# A nanobody against a Sphingomonadales AIG2-like protein

The starting design is a 119-residue nanobody modelled against a gamma-glutamylcyclotransferase AIG2-like domain-containing protein from Sphingomonadales.

Target: MSPDLLFVYGSLRPGFGGEMAGWLASVAQVAGTAVARGALYKIDYYPGFVPGEDGVIVGELFRLPDAAAILAVLDEHEECAPHFPAPQEYRRERVSVETAQGAVDAWTYVYAREVAGLERIASGDFLG

Starting design: QVQLQESGGGLVQPGGSLRLSCAASGFTLSRYSMSWVRQAPGEGREWVSTISSEGGTTYYADSVKGRFTIARDNVKNTLYLLMDSLKSDDTAVYYCARFGTRRRNNIYWGQGTQVTVSS

Here is the predicted structure of the unmutated complex.
């Protein structure tokens, strides 16, 4: 069990090139490629992940040295910190992800709204 | 137009104190996560501290915990960094930053203010 891991699959991935991705890379360490089971949907310029048995999505793990502080900043960015009103678009959850060294549990931001009618990203790779 | 203007930097001896200010215009500070980030010569930018939107919860990098305090004044729309027990390792340009949200993923940076801790 590794409570200090974060799985990123969208705009926070190192290859996305956004300023928040750059900030995350400056405060945490990339711990390699990982995959999670479920579906990936286009929400806007950014995707949403819905865990499930059907499909595989691609991302990276980050090791978080100051996990509580970093996750609090990310919860504000994802607008799911406790002071944001329901219904929230994303929720922070633990998921099992597969790595080259086996399965690990990691934090991630799952899409928390209905996906009926949304475009599925069939490749499971937002950057690919 | 979003603007951030830092001030209050200077030369100080080890063990000294400084207060940095960041005057914000074009937006309401309390609606955003606000951060201090520093950059020493030849180094990348290092996150220092964040104050969260609305609730004002504060977070600090381990290297400054117990010595630095982030605060904001909603009336003056100004962010502060109170620095105590300064060390030579604290020498850097200090930037005020407005962090992005999910839908507005840009970070807005000030011009920076120089802090030099000289032994």
């Amino acid at each position: 069990m590794s409570p200090d891991l974060l799985f990123v699959y969208g705009s926070l991935r190192p290859g996305f090139g956004g300023e928040m991705a750059g900030w995350l890379a400056s405060v945490a360490q990339v711990a390699g490629t990982a995959v999670a089971r479920g579906a990936l949907y286009k929400i806007d310029y950014y995707p949403g992940f819905v865990p499930g048995e059907d499909g595989v999505i691609v991302g990276e793990l980050f090791r978080l040295p100051d996990a509580a502080a970093i996750l609090a900043v990310l919860d504000e960015h994802e607008e799911c910190a406790p002071h944001f009103p329901a219904p929230q678009e994303y929720r922070r959850e633990r998921v099992s992800v597969e790595t080259a060294q086996g399965a690990v549990d990691a934090w991630t931001y799952v899409y928390a709204r209905e996906v009926a009618g949304l475009e599925r990203i069939a490749s499971g790779d937002f950057l690919g | 137009q979003v603007q951030l203007q830092e001030s209050g930097g200077g030369l100080v001896q080890p063990g000294g104190s400084l207060r940095l200010s960041c005057a914000a215009s074009g937006f309401t500070l309390s609606r955003y996560s606000m951060s201090w980030v520093r950059q020493a010569p030849g180094e990348g930018r290092e996150w220092v501290s964040t104050i969260s939107s609305e609730g004002g919860t504060t977070y600090y990098a381990d290297s400054v915990k117990g010595r630095f305090t982030i605060a904001r004044d909603n009336v003056k729309n100004t962010l502060y960094l109170l620095m105590d027990s300064l060390k030579s390792d604290d020498t850097a340009v200090y930037y005020c930053a407005r962090f992005g949200t999910r839908r507005r993923n840009n970070i807005y940076w000030g011009q920076g203010t120089q802090v030099t801790v000289s032994s």

Residues are numbered sequentially along each chain, without an antibody scheme. Every structure and binding outcome here is computed, not measured.

The binder's CDR2 lies along a target helix, with Y59 against target A69 and A72, T50 against target V73, and S53 hydrogen bonded to target E76 and H83. In CDR3, F99 meets target M20, W23 and V73, while I107 rests on target E19 and M20. Binder R102 and R103 form salt bridges with target E78 and E89, respectively. Each variant changes the binder, starting from the template, meaning the best design so far.

## Contacts across the three loops

Q: Do T57W and N105P together leave binding intact?

A: Yes, and they are predicted to improve it, so both enter the template. Binder T57 has no steady partner, whereas tryptophan covers target A68, A69 and A72, whose small nonpolar side chains suit a broad ring. Proline keeps the asparagine's contact with target Y45 and may stiffen CDR3. The pose shifts, and binder D62 no longer sits near the like charge of target D66. Neither change can be credited alone.

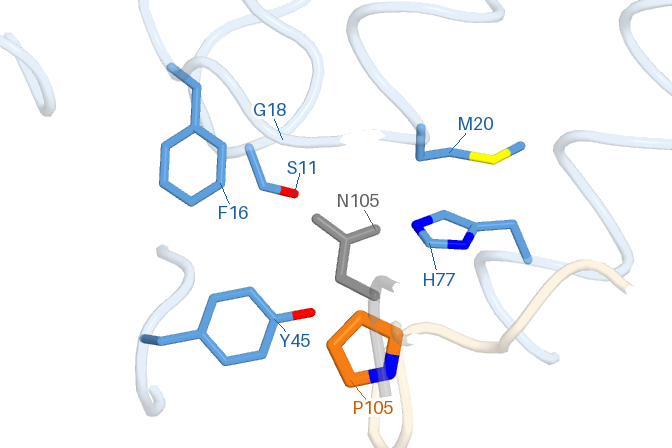
N105P is shown near target F16, Y45 and H77, with the old side chain gray, the new one orange and target residues blue. Here and below, any dashes link polar atoms that lie close in one sampled model; some don't hold up in repeat predictions, and the text doesn't count them.

Q: Would the S33K variant outcompete the template for the target?

A: No, it is predicted to lose by a wide margin. Binder S33, in CDR1, only grazes target V73 and E76. Lysine presses against target M20 and V73, plausibly putting bulk and charge into a tight nonpolar space, and binder W109 loses its hydrogen bond to target E19.

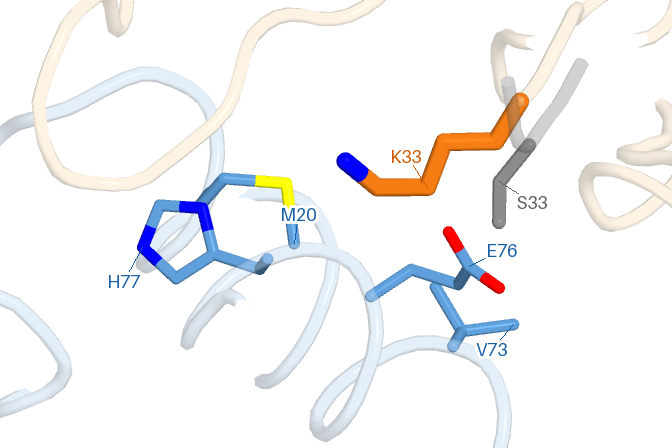
S33K is shown with target M20, V73 and E76.

Q: Would the variant with S35Y and P105W bind more weakly than the template, or more strongly?

A: Much more weakly, the prediction says. Tyrosine leans on target W23, which serine hardly reaches, and tryptophan adds target E19 and H77 to the proline's contact with Y45. Meanwhile binder W57 moves from target A68 and A72 to D66 and I70, suggesting that the added bulk disturbs the fit.

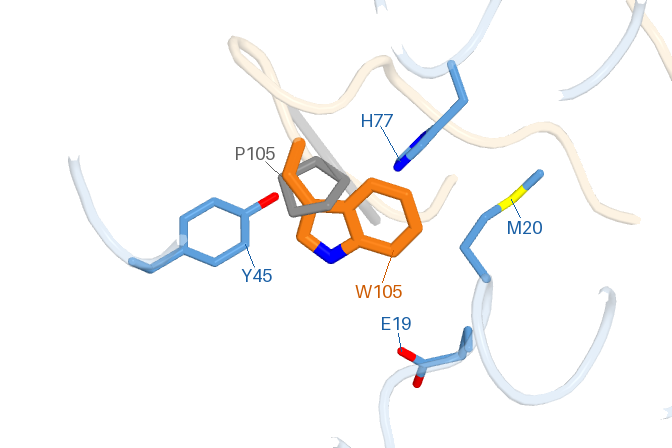
P105W is shown with target E19, M20, Y45 and H77.

Q: If P105W were the only difference from the template, would binding remain the same?

A: No, it is expected to decrease. Tryptophan retains target Y45 and adds F16, but the loop may miss proline's rigidity. The loss is milder than with both changes, which suggests that S35Y does harm too.

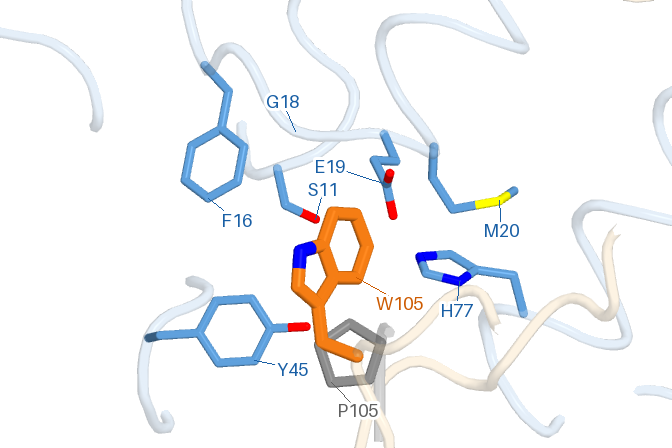
P105W is shown with target F16, Y45 and H77.

Q: Do R102E and P105V leave binding intact?

A: No, they severely impair predicted binding. Binder R102 pairs with target E78, lies against Y46 and Y90, and hydrogen bonds to S11, Y45 and H77. Glutamate would probably repel target E78, but the variant cannot be placed reliably, and valine's share is unknown.

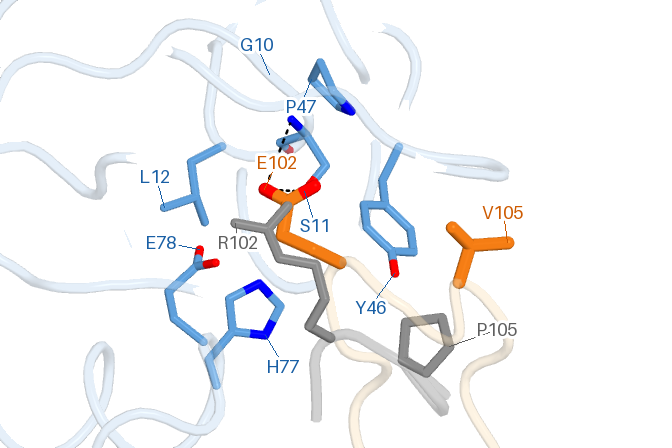
The R102E and P105V changes are shown with target S11, Y46, H77 and E78.

Q: Would the S33I variant outcompete the template?

A: No, it is expected to lose. Isoleucine turns serine's glancing contact with target V73 and E76 into closer packing, while binder S53 stops packing against that glutamate. Isoleucine is uncharged, so size is the likelier problem shared with lysine.

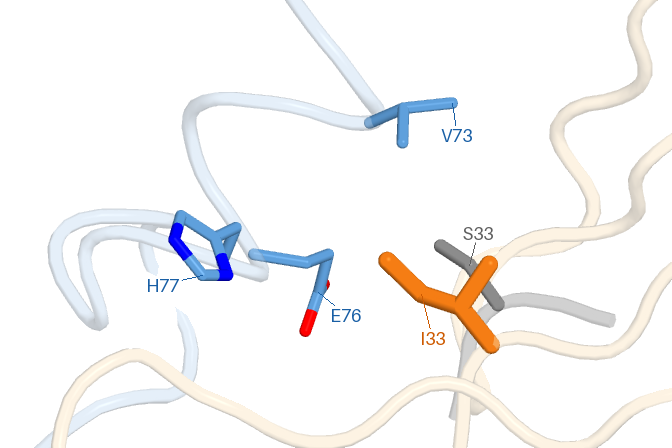
S33I is shown with target V73, E76 and H77.

Q: Would the I107K variant bind more weakly than the template, or more strongly?

A: Far more weakly, by prediction. Binder I107 rests against target E19, and although lysine could in principle pair with that acid, no dependable pose emerges. The position seems to need a nonpolar surface.

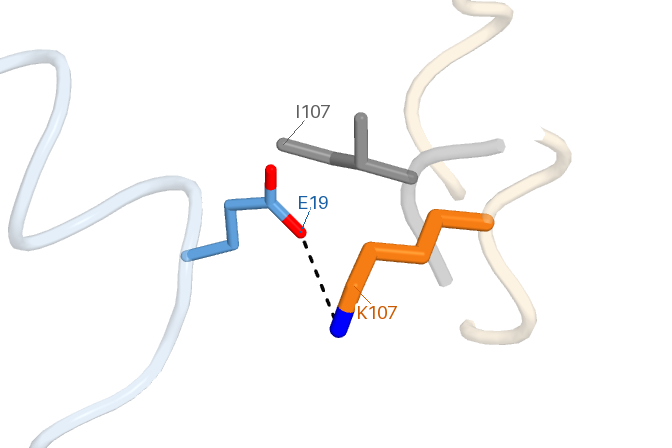
The I107K change is shown with target E19.

## Around target E76

Q: If S53G were the only difference from the template, would binding remain the same?

A: No, it is predicted to increase, and S53G joins the template. Glycine gives up serine's hydrogen bond and packing with target E76. However, binder E54 gains a backbone hydrogen bond to that glutamate and a contact with target P82, while binder S52 meets target A72. Glycine probably lets the loop settle differently.

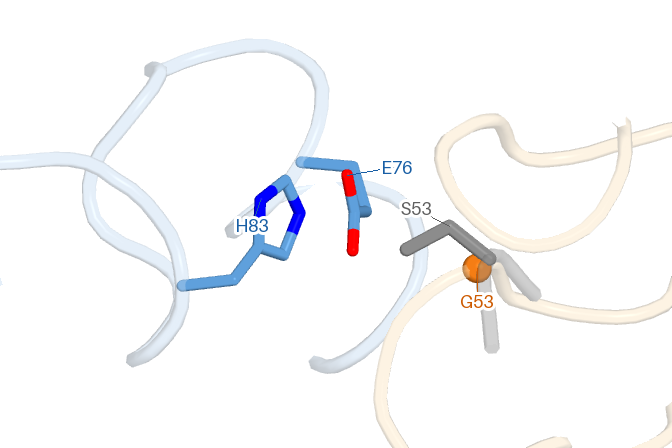
S53G is shown with target E76 and H83.

Q: Does G55T leave binding intact?

A: Yes, predicted binding is essentially untouched, and the template stays. Glycine has no steady contact, and threonine only brushes target A72 and E76. Binder T50 replaces S33 against target V73, and binder E54 leaves both target P82 and the like charge of E76, apparently an even trade.

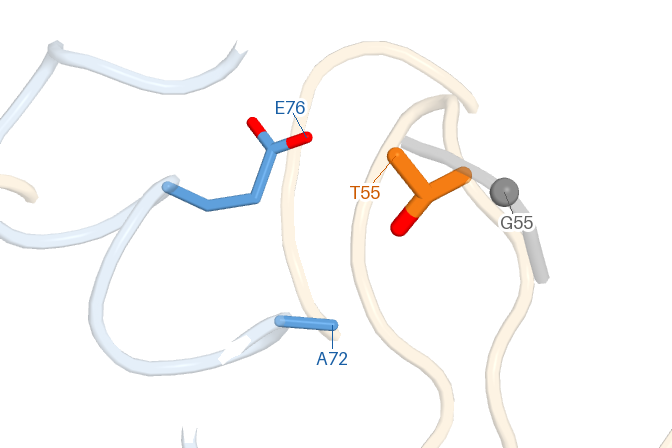
G55T is shown with target A72 and E76.

Q: Would the variant with G55T and N106H outcompete the template?

A: Yes, it is predicted to, and both changes are kept. Binder T55 now hydrogen bonds to target E76 through backbone and side chain. Histidine skims target E19, where asparagine has no steady contact, and binder I107 gains a backbone hydrogen bond to that residue. Since G55T alone is neutral, N106H seems to help in this combination, perhaps indirectly.

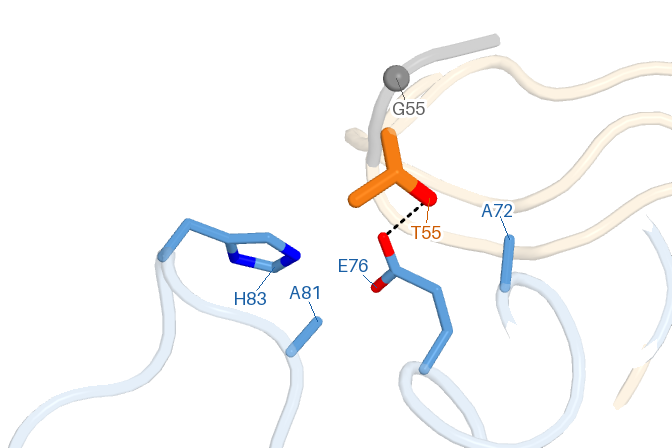
G55T is shown with target A72, E76, A81 and H83.

Q: Would the S33M variant bind more weakly than the template, or more strongly?

A: Much more weakly, as modelled. Methionine pushes against target V73 and E76, which serine scarcely meets, and the pose shifts. Binder T50 loses its hydrogen bond to target W23, and binder S52 leaves target A72 and V73. Crowding again seems likely.

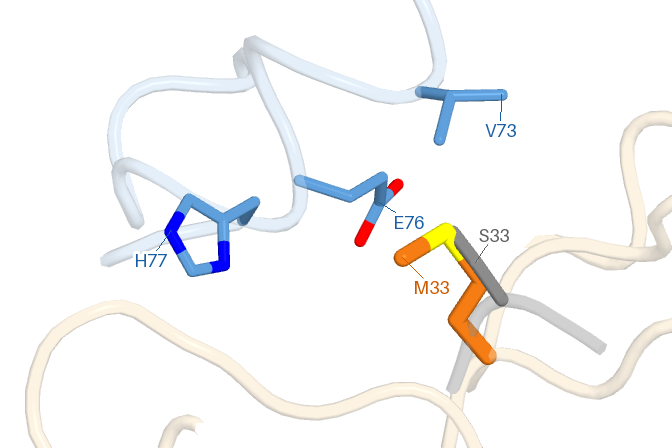
S33M is shown with target V73, E76 and H77.

## The two flanks of the interface

Q: If I107F were the only difference from the template, would binding remain the same?

A: No, it is expected to increase, and I107F is carried forward. Phenylalanine preserves isoleucine's packing and backbone hydrogen bond with target E19 and also reaches M20. Aromatic rings sit well against methionine, which plausibly explains the gain.

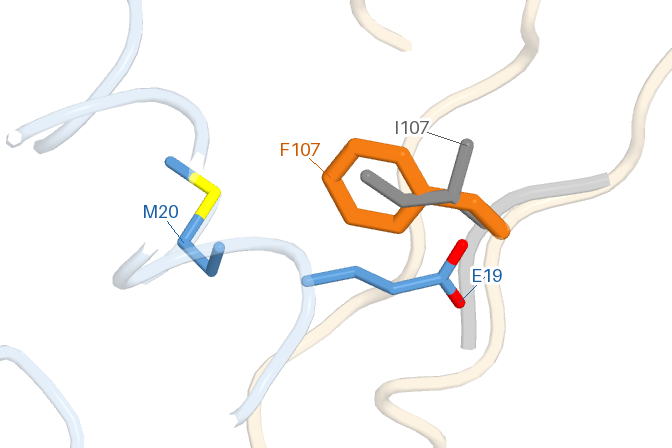
I107F is shown with target E19 and M20.

Q: Do W57L and H106N leave binding intact?

A: Yes, computed binding is about the same, and the template is retained. Leucine covers target A68 and A72, as tryptophan does, plus A69. Asparagine grazes target E19 just as histidine does, and binder T55 loses a hydrogen bond to target E76. Unless the changes offset each other, neither binder W57 nor H106 is essential here.

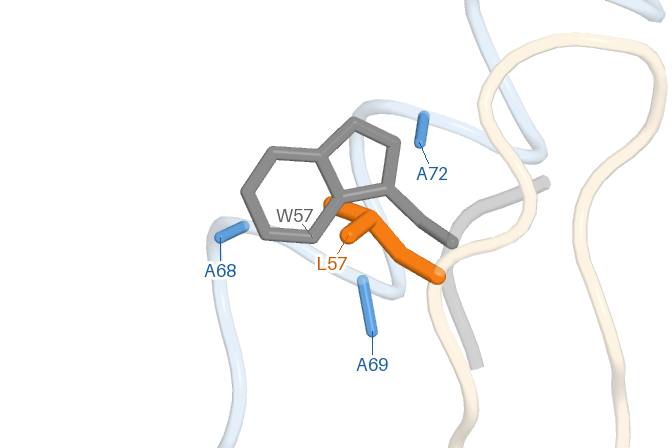
W57L is shown with target A68, A69 and A72.

## Around target V73 and H77

Q: Would the R102S variant outcompete the template?

A: No, it is predicted to lose heavily. Serine keeps the backbone hydrogen bonds to target Y45 and H77 but loses the salt bridge to E78 and the packing on Y46 and Y90. Binder T55 also lets go of target E76. New contacts from binder G100 and T101 do not compensate, so the arginine side chain appears central.

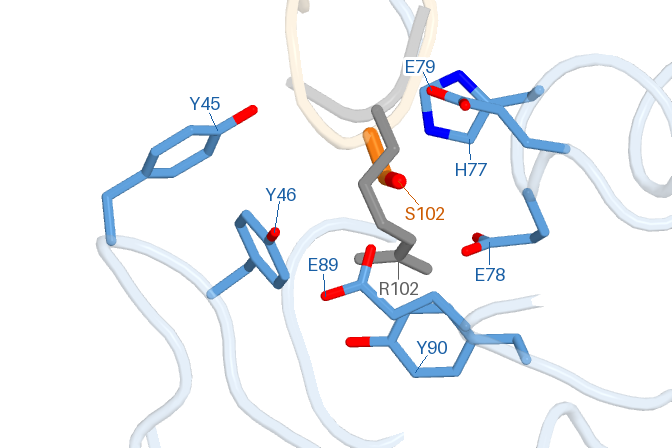
R102S is shown with target Y45, Y46, H77, E78 and Y90.

Q: Would the G100I variant bind more weakly than the template, or more strongly?

A: Far more weakly, in the prediction. Binder G100 lightly touches target H77, and the variant has no trustworthy pose to explain the loss. A branched side chain may lack room, or prevent a turn that glycine allows.

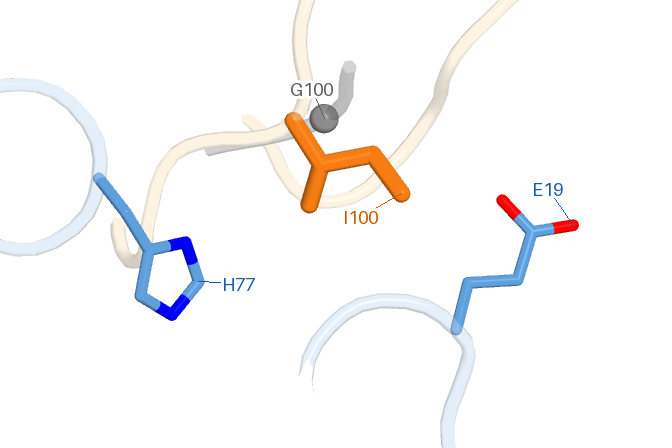
The G100I change is shown with target E19 and H77.

Q: If S52F and T58D were the only differences from the template, would binding remain the same?

A: No, it is expected to fall sharply. Binder S52 fits against target A72 and V73, while phenylalanine retains only A72. Aspartate loses threonine's faint contact with target D66 and A69, and binder E54 and T55 lose their backbone hydrogen bonds to target E76. Bulk, repulsion from target D66, or both could be responsible.

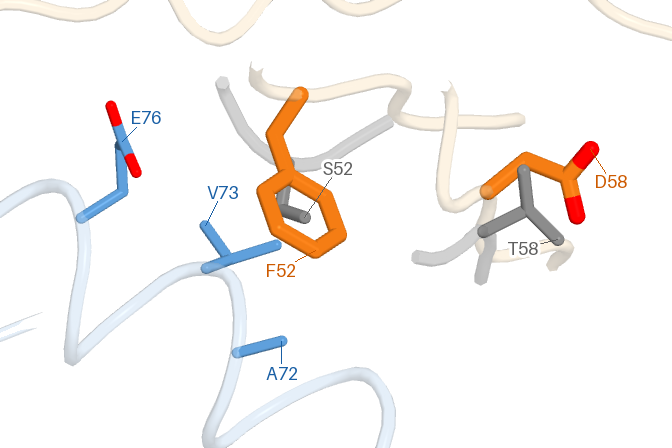
S52F and T58D are shown with target A72, V73 and E76.

Q: Do S33Q and R103V leave binding intact?

A: No, they greatly impair modelled binding. Glutamine packs closer than serine to target V73 and E76 and hydrogen bonds to the V73 backbone, but binder T50 again loses its bond to target W23. Valine removes arginine's salt bridge to target E89, along with its proximity to the positive R113. Either change could contribute.

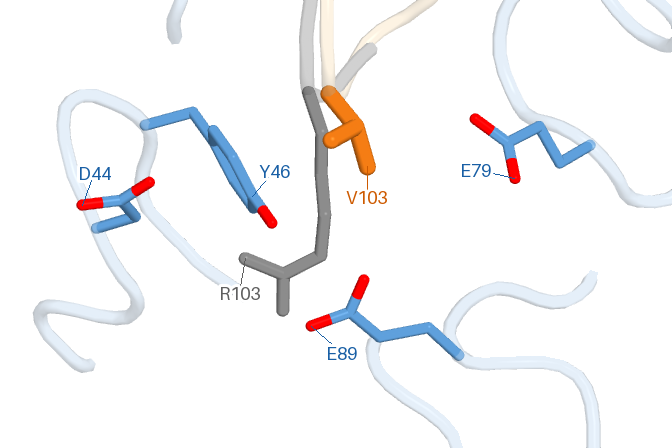
R103V is shown with target Y46, E79 and E89.

## The whole interface

The best design carries S53G, G55T, T57W, N105P, N106H and I107F. It has a confidently modelled interface and is predicted to bind far better than the starting design.

Final design: QVQLQESGGGLVQPGGSLRLSCAASGFTLSRYSMSWVRQAPGEGREWVSTISGETGWTYYADSVKGRFTIARDNVKNTLYLLMDSLKSDDTAVYYCARFGTRRRPHFYWGQGTQVTVSS

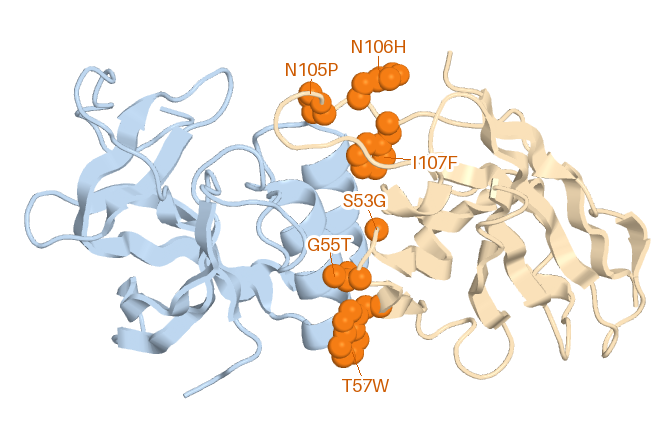
The final complex is shown with the target pale blue, the binder pale orange and side chains that differ from the start as orange spheres.

In CDR3, the predictions favor arginine at 102, reaching target E78 beside Y46 and Y90, and phenylalanine at 107, against target E19 and M20. Proline at 105 fares better than tryptophan. Binder F99 and R103 supply nonpolar packing and a salt bridge, though neither is tested alone.

In CDR2, they favor glycine at 53, with binder E54 and T55 hydrogen bonding to target E76. A nonpolar side chain at 57, either tryptophan or leucine, appears to suit the target's alanine patch.

They disfavor enlarging binder S33 or G100, replacing R102, or putting lysine at 107, and less certainly adding aromatic bulk at 35 or 52. At these small positions, extra contact seems worth less than preserving the fit of the surrounding loops.